Target, the sulfur carrier protein ThiS from Endozoicomonadaceae: MNILVNNQSVSLDKDTTLTGLLKHLKQPQSSIALAVNQQVISRSLWDTHTIKESDHITLITATAGG

Starting antibody Fv, heavy and light variable domains: VH: QVQLQQSGTELVMPGASVKMSCKASGYTFTSYVMHWVKQRPGQGLEWIGSIFPGYGVISHNEKFKGKATLTVDESSSTAYMQLSSLTSEDSAVYFCSRGGINLYILEYWGQGTSVTVSS VL: DIVLTQSPAILSVSPGERVSFSCRASQNIDEYLHWYQQRTNESPRLIIKYADELESGIPSRFSGSGSGTDFTLSINSVESEDIADYYCQQSSDNPITFGGGTKLELK

Backbone model:
Amino acid sequence: MNILVNNQSVSLDKDTTLTGLLKHLKQPQSSIALAVNQQVISRSLWDTHTIKESDHITLITATAGG
Amino acid sequence: QVQLQQSGTELVMPGASVKMSCKASGYTFTSYVMHWVKQRPGQGLEWIGSIFPGYGVISHNEKFKGKATLTVDESSSTAYMQLSSLTSEDSAVYFCSRGGINLYILEYWGQGTSVTVSS
Amino acid sequence: DIVLTQSPAILSVSPGERVSFSCRASQNIDEYLHWYQQRTNESPRLIIKYADELESGIPSRFSGSGSGTDFTLSINSVESEDIADYYCQQSSDNPITFGGGTKLELK
């Protein structure tokens, strides 16, 4: 399946979770926040939230990591 | 082609402020994090902080809170850093650098802005 | 803050020699270690990401290895264009930090 991550095209296997995406991108989870289709997704849901075809995912820097 | 064009050399007095710019081209400015890095001879490289232009989210190295202020102008695709209350410790080359899809890897670098604080 | 310790401070080699750069982290950073090259009067340039992934456009004589706390950058046959300072950087936790650098010079 194909999605956008920060406006870049990413190809993933079906049934990939948000945690699976971050592992695919090799992005550490500790210093970021994440939105799917402009909705912020709580970190506690990342292991279970399944990404859908053509989702728009936004990774942003954490506000409290300075 | 990604380019980061930084403003020119600054010679400034102690106690003053300086504002430098980093003009981005060749990519969607609001989709990538902009980082700022300080380099002094003998001190190596230090991360100052970052700003995510599309969201206005700022992360600072705690060492630079109160020293460095990060802003952007989306209409001109330009990131700014202002340094306040300058001392000789602030004499350095300052780089802007763009993150990638991986927010904390510094993939593209500006040419640097040299700041010299005279005594 | 995660401290990265690079050694040695200076490497002096003859052209064609193999050289290795060490970077040690003060705590486990998994594979989140990246290498930069900075030639005199230039900005840094990303050469290796995630300990061992060669960045596009970087010559294959460069390689990286390691995970956890011990990391190595290698050049298997040094060329004159490789004369530069080399820095490691971690992205495991904020603030992101750099090592102190290793200067590569020719004998």

The site spans the target's strand residues T58 to T61 and the loop after them, the stretch from L25 to I32, and a patch from V5 to Q8. Heavy CDR-H3 lies in the middle, CDR-H2 meets the strand, CDR-H1 reaches target N7 and Q8, and the light chain covers the region around target K26. Numbering is sequential along each chain.

All structures and binding outcomes here are computed predictions, with no experiment behind them. Each variant is compared with the baseline, the best design up to that point.

## Variant 1: heavy L103->P

Heavy L103->P, in CDR-H3, is predicted to bind far more weakly than the starting design. The leucine rests against target I32, L59, I60 and T61, and its backbone hydrogen bonds to target Q27. Proline is shorter, restricts the backbone and has no amide hydrogen to donate. The model finds no reliable placement for this variant, so its contacts cannot be read.

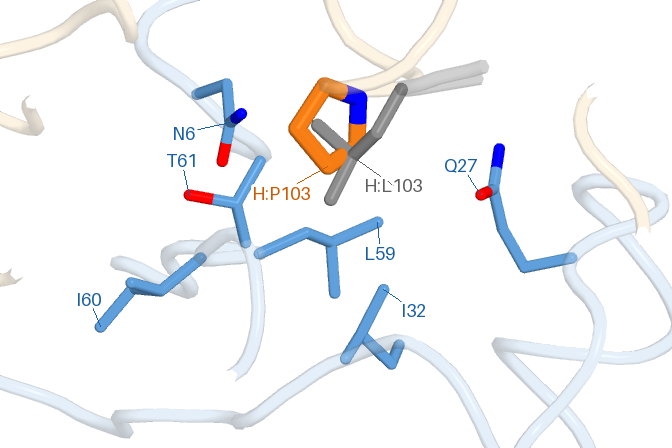
Heavy L103->P with target Q27, I32 and L59 to T61, showing the old side chain in gray, the new one in orange and target residues in blue. Only one of the repeated predictions is pictured each time, with dashes for its possible hydrogen bonds; the text follows the consensus of the predictions, so the two can differ.

## Variant 2: heavy L103->F

Heavy L103->F is strongly disfavored by the calculation. Phenylalanine keeps the hydrophobic character, yet the binding geometry is again uncertain. A large, rigid ring may not fit the space leucine occupies between target I32 and the strand. The starting design remains the baseline.

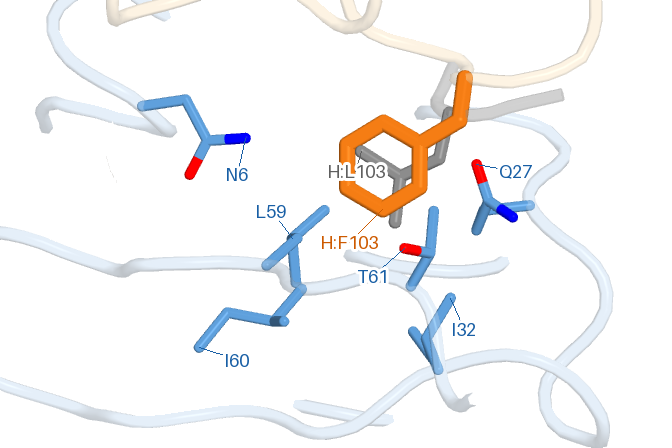
Heavy L103->F near target Q27, I32, L59, I60 and T61.

## Variant 3: heavy G100->H

Heavy G100->H, also in CDR-H3, scores below the baseline. Glycine only grazes target Q8, and histidine finds no lasting partner. Heavy V57 gains contact with target I60 and heavy N102 bonds to the target L25 backbone, but heavy L103 loses its bond to target Q27. The loop may depend on glycine's small size or flexibility, and the glycine stays.

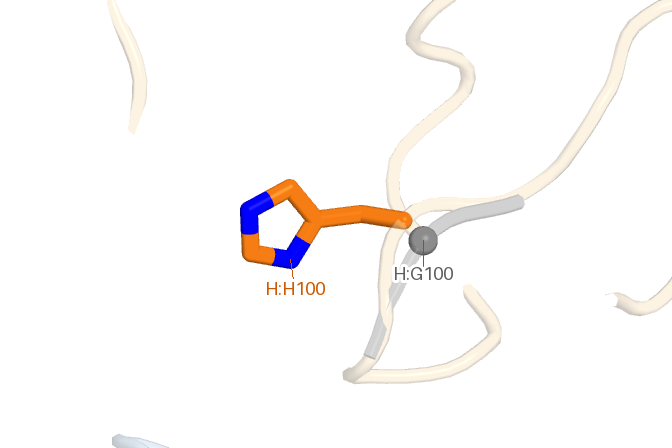
Heavy G100->H, with no target residue near enough to be drawn.

## Variant 4: light D93->L

Light D93->L, in CDR-L3, leaves predicted binding about the same. Aspartate skims target S30 and S31, while leucine skims only target S30. Neighboring light N94 gains contact and a hydrogen bond with target S31, to no net benefit. Position 93 seems too peripheral for its charge to matter much, and the mutation is not kept.

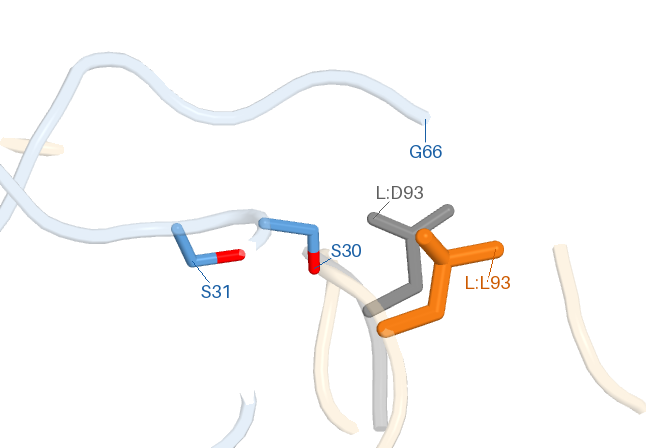
Light D93->L beside target S30 and S31.

## Variant 5: heavy F52->Y

Heavy F52->Y, in CDR-H2, is predicted to weaken binding. Phenylalanine lies against target I60, and tyrosine touches both that residue and target T58. The added hydroxyl gains no hydrogen bond to the target, so it may pay for shedding water without getting anything back. Phenylalanine is retained.

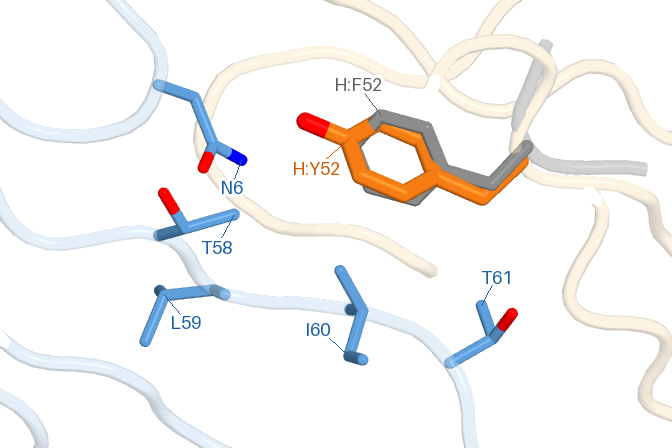
Heavy F52->Y against target T58 to T61.

## Variant 6: light N94->A

Light N94->A, in CDR-L3, is predicted to bind more tightly. Asparagine makes only marginal contact with target S31, whereas alanine hydrogen bonds to it through the backbone, and light D93 now bonds to it too. Heavy S59 gives up a bond to the target A62 backbone and settles against target T63. The smaller side chain plausibly lets the light loop approach more closely. This variant becomes the baseline.

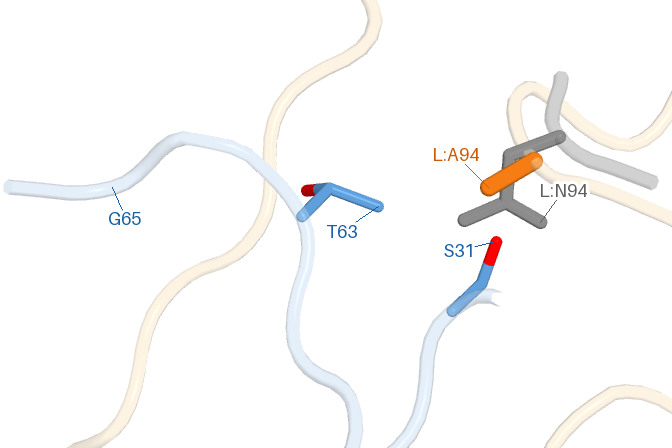
Light N94->A with target S31, T63 and G65.

## Variant 7: heavy S59->D

With heavy S59->D, in CDR-H2, the antibody is less likely to bind, by the model. In this baseline, serine hydrogen bonds to target T61 and T63. Aspartate keeps those bonds, adds others to the target A62 and T63 backbone, and makes broader contact. The contacts alone do not explain the loss, though partly burying a charge beside uncharged residues may cost more than the bonds return. Serine stays.

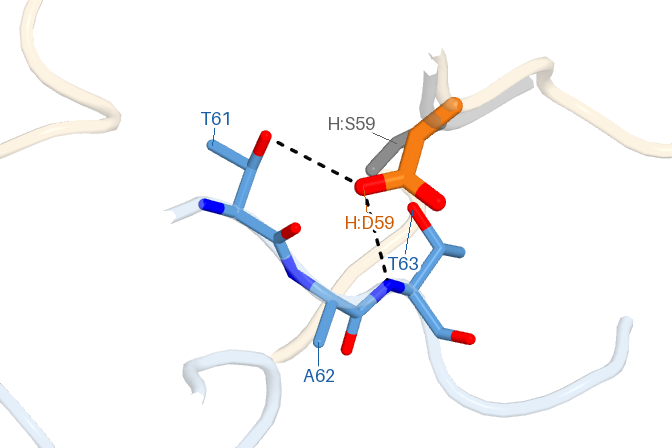
Heavy S59->D next to target T61, A62 and T63.

## Variant 8: heavy L103->P

Heavy L103->P, now alongside light A94, scores far below the baseline. Proline touches target L59 and T61 but loses leucine's contacts with target I32 and I60 and the bond to target Q27. CDR-H2 gains contacts with target A35, T58 and I60, while heavy S31 and Y32 release target N7 and Q8. The antibody appears to shift toward the strand at the expense of CDR-H1, and the mutation is dropped.

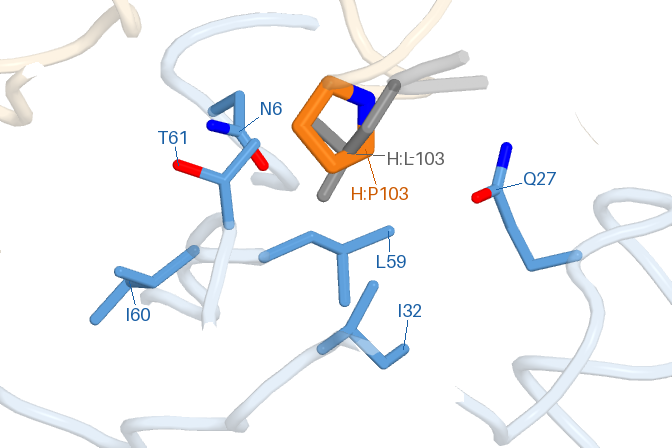
Heavy L103->P among target N6, Q27, I32 and L59 to T61.

## Variant 9: heavy Y104->F

Heavy Y104->F, in CDR-H3, is disfavored by the calculation. Both rings sit against target S31 and T61, but only tyrosine hydrogen bonds to the target S31 backbone. Heavy S59 also loses its close fit with target T63. Unlike the hydroxyl tried at heavy 52, this one has a partner on the target, which probably explains its value. Tyrosine is kept.

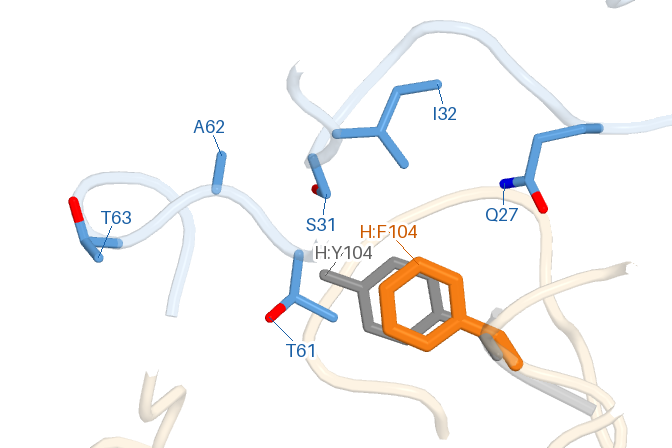
Heavy Y104->F with target S31, I32 and T61 to T63.

## Variant 10: light Y50->H

Light Y50->H, in CDR-L2, is predicted to strengthen binding. Like tyrosine, histidine lies against target K26 and hydrogen bonds to its backbone. The differences arise elsewhere: heavy N102 bonds to the target L25 backbone, and heavy V57 reaches target I60. The smaller ring may leave CDR-H3 room to settle, although the same gains did not rescue variant 3. The baseline now carries light Y50->H/N94->A.

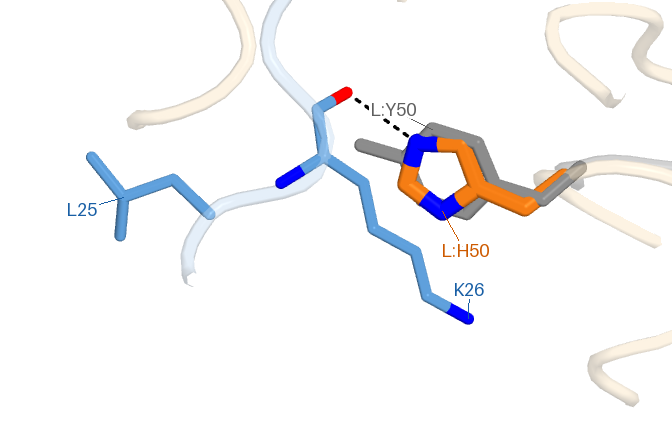
Light Y50->H beside target L25 and K26.

## Variant 11: light D93->L

Light D93->L scores level with the new baseline. Here aspartate hydrogen bonds to target S30 and S31, and leucine merely brushes them. Losing these bonds has no clear cost, perhaps because water can replace them at the edge of the interface. Aspartate remains.

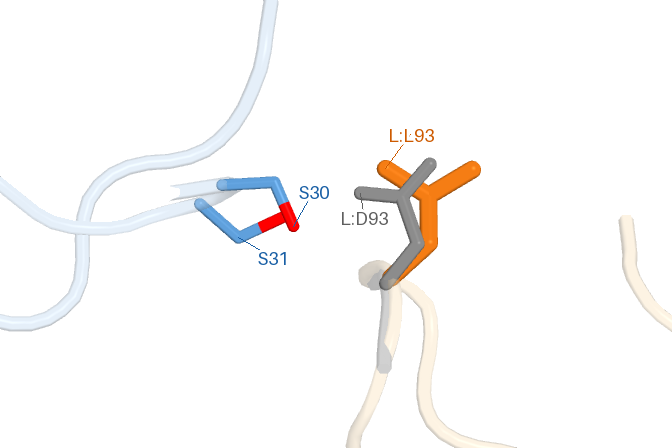
Light D93->L near target S30 and S31.

## Variant 12: heavy V33->D

Heavy V33->D, in CDR-H1, makes no clear difference to predicted binding. Valine hardly reaches target T61, while aspartate sits against it and hydrogen bonds to both its side chain and its backbone. Heavy T28 replaces heavy S31 in bonding to target N7, and heavy S31 and Y32 bond to target N6. However, light D93 and A94 lose their bonds to target S31. Gains and losses seem to cancel, and the baseline is unchanged.

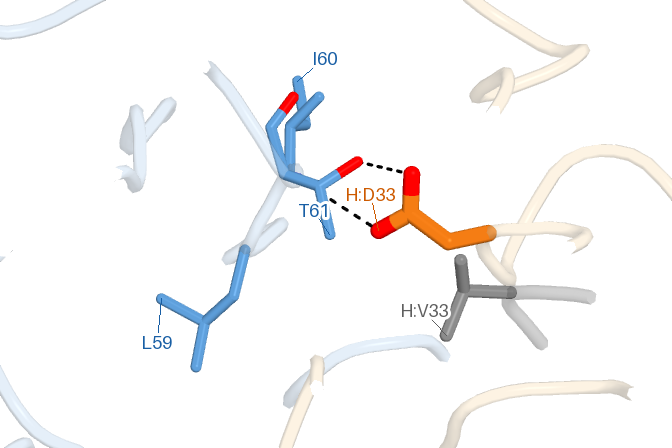
Heavy V33->D with target L59, I60 and T61.

## Variant 13: heavy S59->L

Heavy S59->L is neither favored nor disfavored by the calculation. Serine here rests against target T63, and leucine extends that contact to target T61 and A62, while heavy S50 loses a hydrogen bond to target T61. The position evidently has room for a larger neutral group, suggesting that charge rather than size hurt aspartate. The mutation is not carried forward.

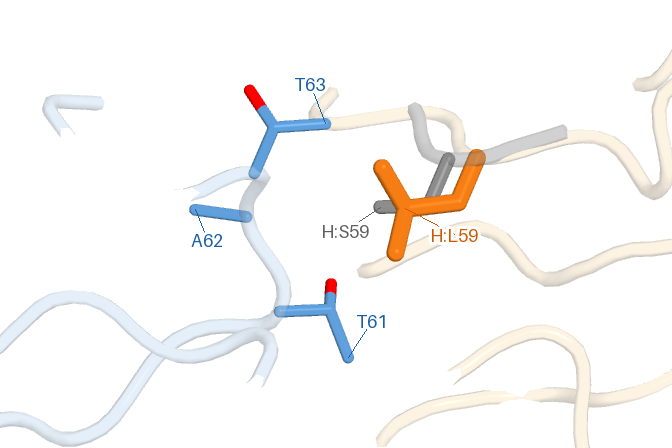
Heavy S59->L alongside target T61, A62 and T63.

## Variant 14: heavy L103->P

Heavy L103->P, now combined with light H50 and A94, is predicted to bind more tightly. Of leucine's contacts, proline keeps only the one with target L59. This time CDR-H1 stays engaged: heavy T28 takes over from heavy S31 at target N7, and heavy S31 and Y32 hydrogen bond to target N6.

The only sequence difference from variant 8 is light H50, so the effect of proline depends on that residue. One possibility is that the heavy N102 bond that appeared with histidine anchors CDR-H3, allowing proline to stiffen the loop in a useful shape. This variant becomes the baseline.

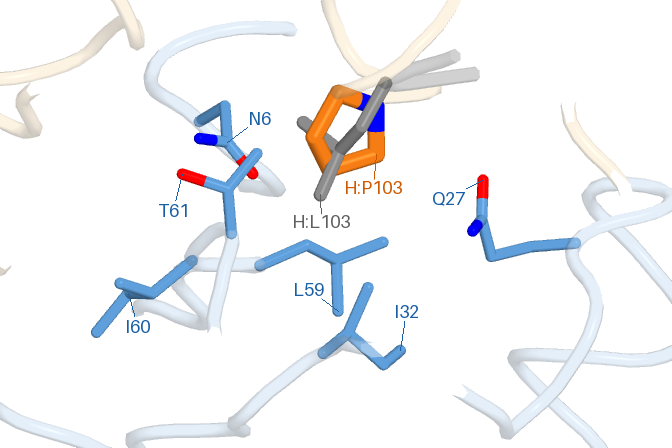
Heavy L103->P shown with target N6, Q27, I32 and L59 to T61.

## Variant 15: heavy F52->I

Heavy F52->I is predicted to weaken binding greatly. Phenylalanine covers target T58 and I60, whereas isoleucine contacts target I60 and T61. Heavy I58 and S59 gain bonds to target T63 and A62, and heavy Y32 meets target N7, but heavy Y32 loses target Q8 and heavy S31 loses its bond to target N6. A branched side chain apparently cannot replace the flat ring in positioning these loops. Phenylalanine stays.

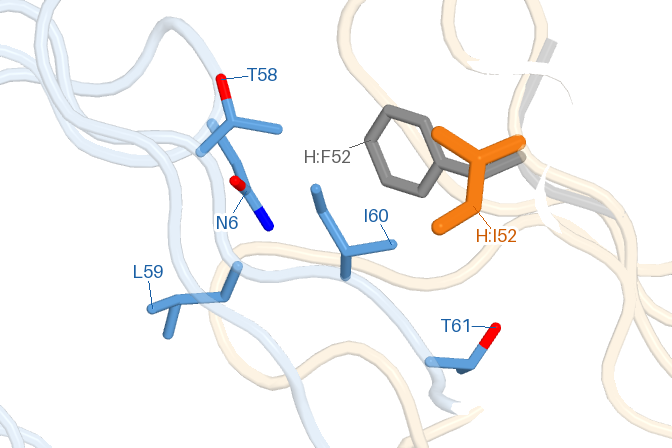
Heavy F52->I near target N6 and T58 to T61.

## Variant 16: heavy V33->D

Heavy V33->D, now with heavy P103 present, scores above the baseline. Valine touches target T61, and aspartate adds hydrogen bonds to its side chain and backbone. Heavy S59 gains a bond to the target A62 backbone. Heavy Y55 loses contact with target T58, and light D93 and A94 again lose their bonds to target S31.

Proline is the only sequence difference from variant 12. It may position CDR-H1 so that the aspartate's bonds outweigh the losses, though the contacts do not settle this. The mutation is kept.

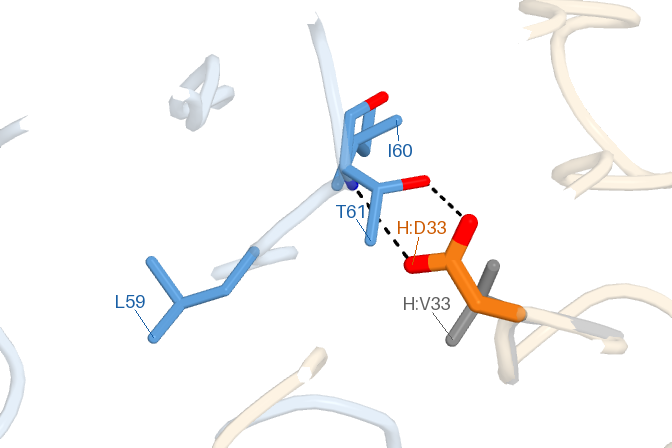
Heavy V33->D facing target L59, I60 and T61.

## The resulting design

The best design overall carries heavy V33->D/L103->P and light Y50->H/N94->A. It is predicted to bind far more tightly than the start, and its interface is modelled with confidence.

Final sequence: VH: QVQLQQSGTELVMPGASVKMSCKASGYTFTSYDMHWVKQRPGQGLEWIGSIFPGYGVISHNEKFKGKATLTVDESSSTAYMQLSSLTSEDSAVYFCSRGGINPYILEYWGQGTSVTVSS VL: DIVLTQSPAILSVSPGERVSFSCRASQNIDEYLHWYQQRTNESPRLIIKHADELESGIPSRFSGSGSGTDFTLSINSVESEDIADYYCQQSSDAPITFGGGTKLELK

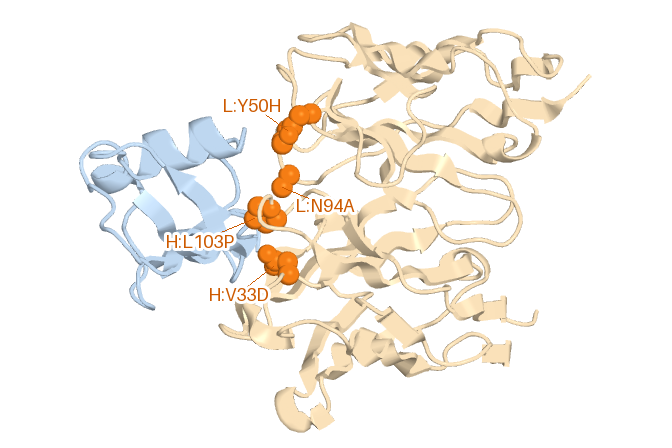
The whole final complex, with the target in pale blue, the antibody in pale orange and side chains that differ from the start as orange spheres.

## What this target wants

Along the target strand, the predictions favor nonpolar cover for I60 and polar partners for T61. Heavy F52, Y55 and V57 supply the cover, with phenylalanine preferred at 52, while heavy D33, S50 and S59 supply hydrogen bonds. In CDR-H3, heavy I101 contacts target V5, Q8 and L25, heavy N102 bonds to target L25 and Q27, and heavy Y104 needs its hydroxyl for the target S31 backbone.

On one flank, heavy T28, S31 and Y32 hold target N6 to Q8, and both large losses with readable contacts disrupted this patch. On the other, target K26 is met by light Y32, the compact ring of light H50 and a salt bridge from light E53. A small residue is favored at light 94, while light 93 accepts aspartate or leucine.

The predictions disfavor histidine at heavy 100, phenylalanine at heavy 103, aspartate at heavy 59, and tyrosine or isoleucine at heavy 52. They also favor particular combinations: heavy P103 helps only once light H50 is present, and heavy D33 helps only after heavy P103 joins them.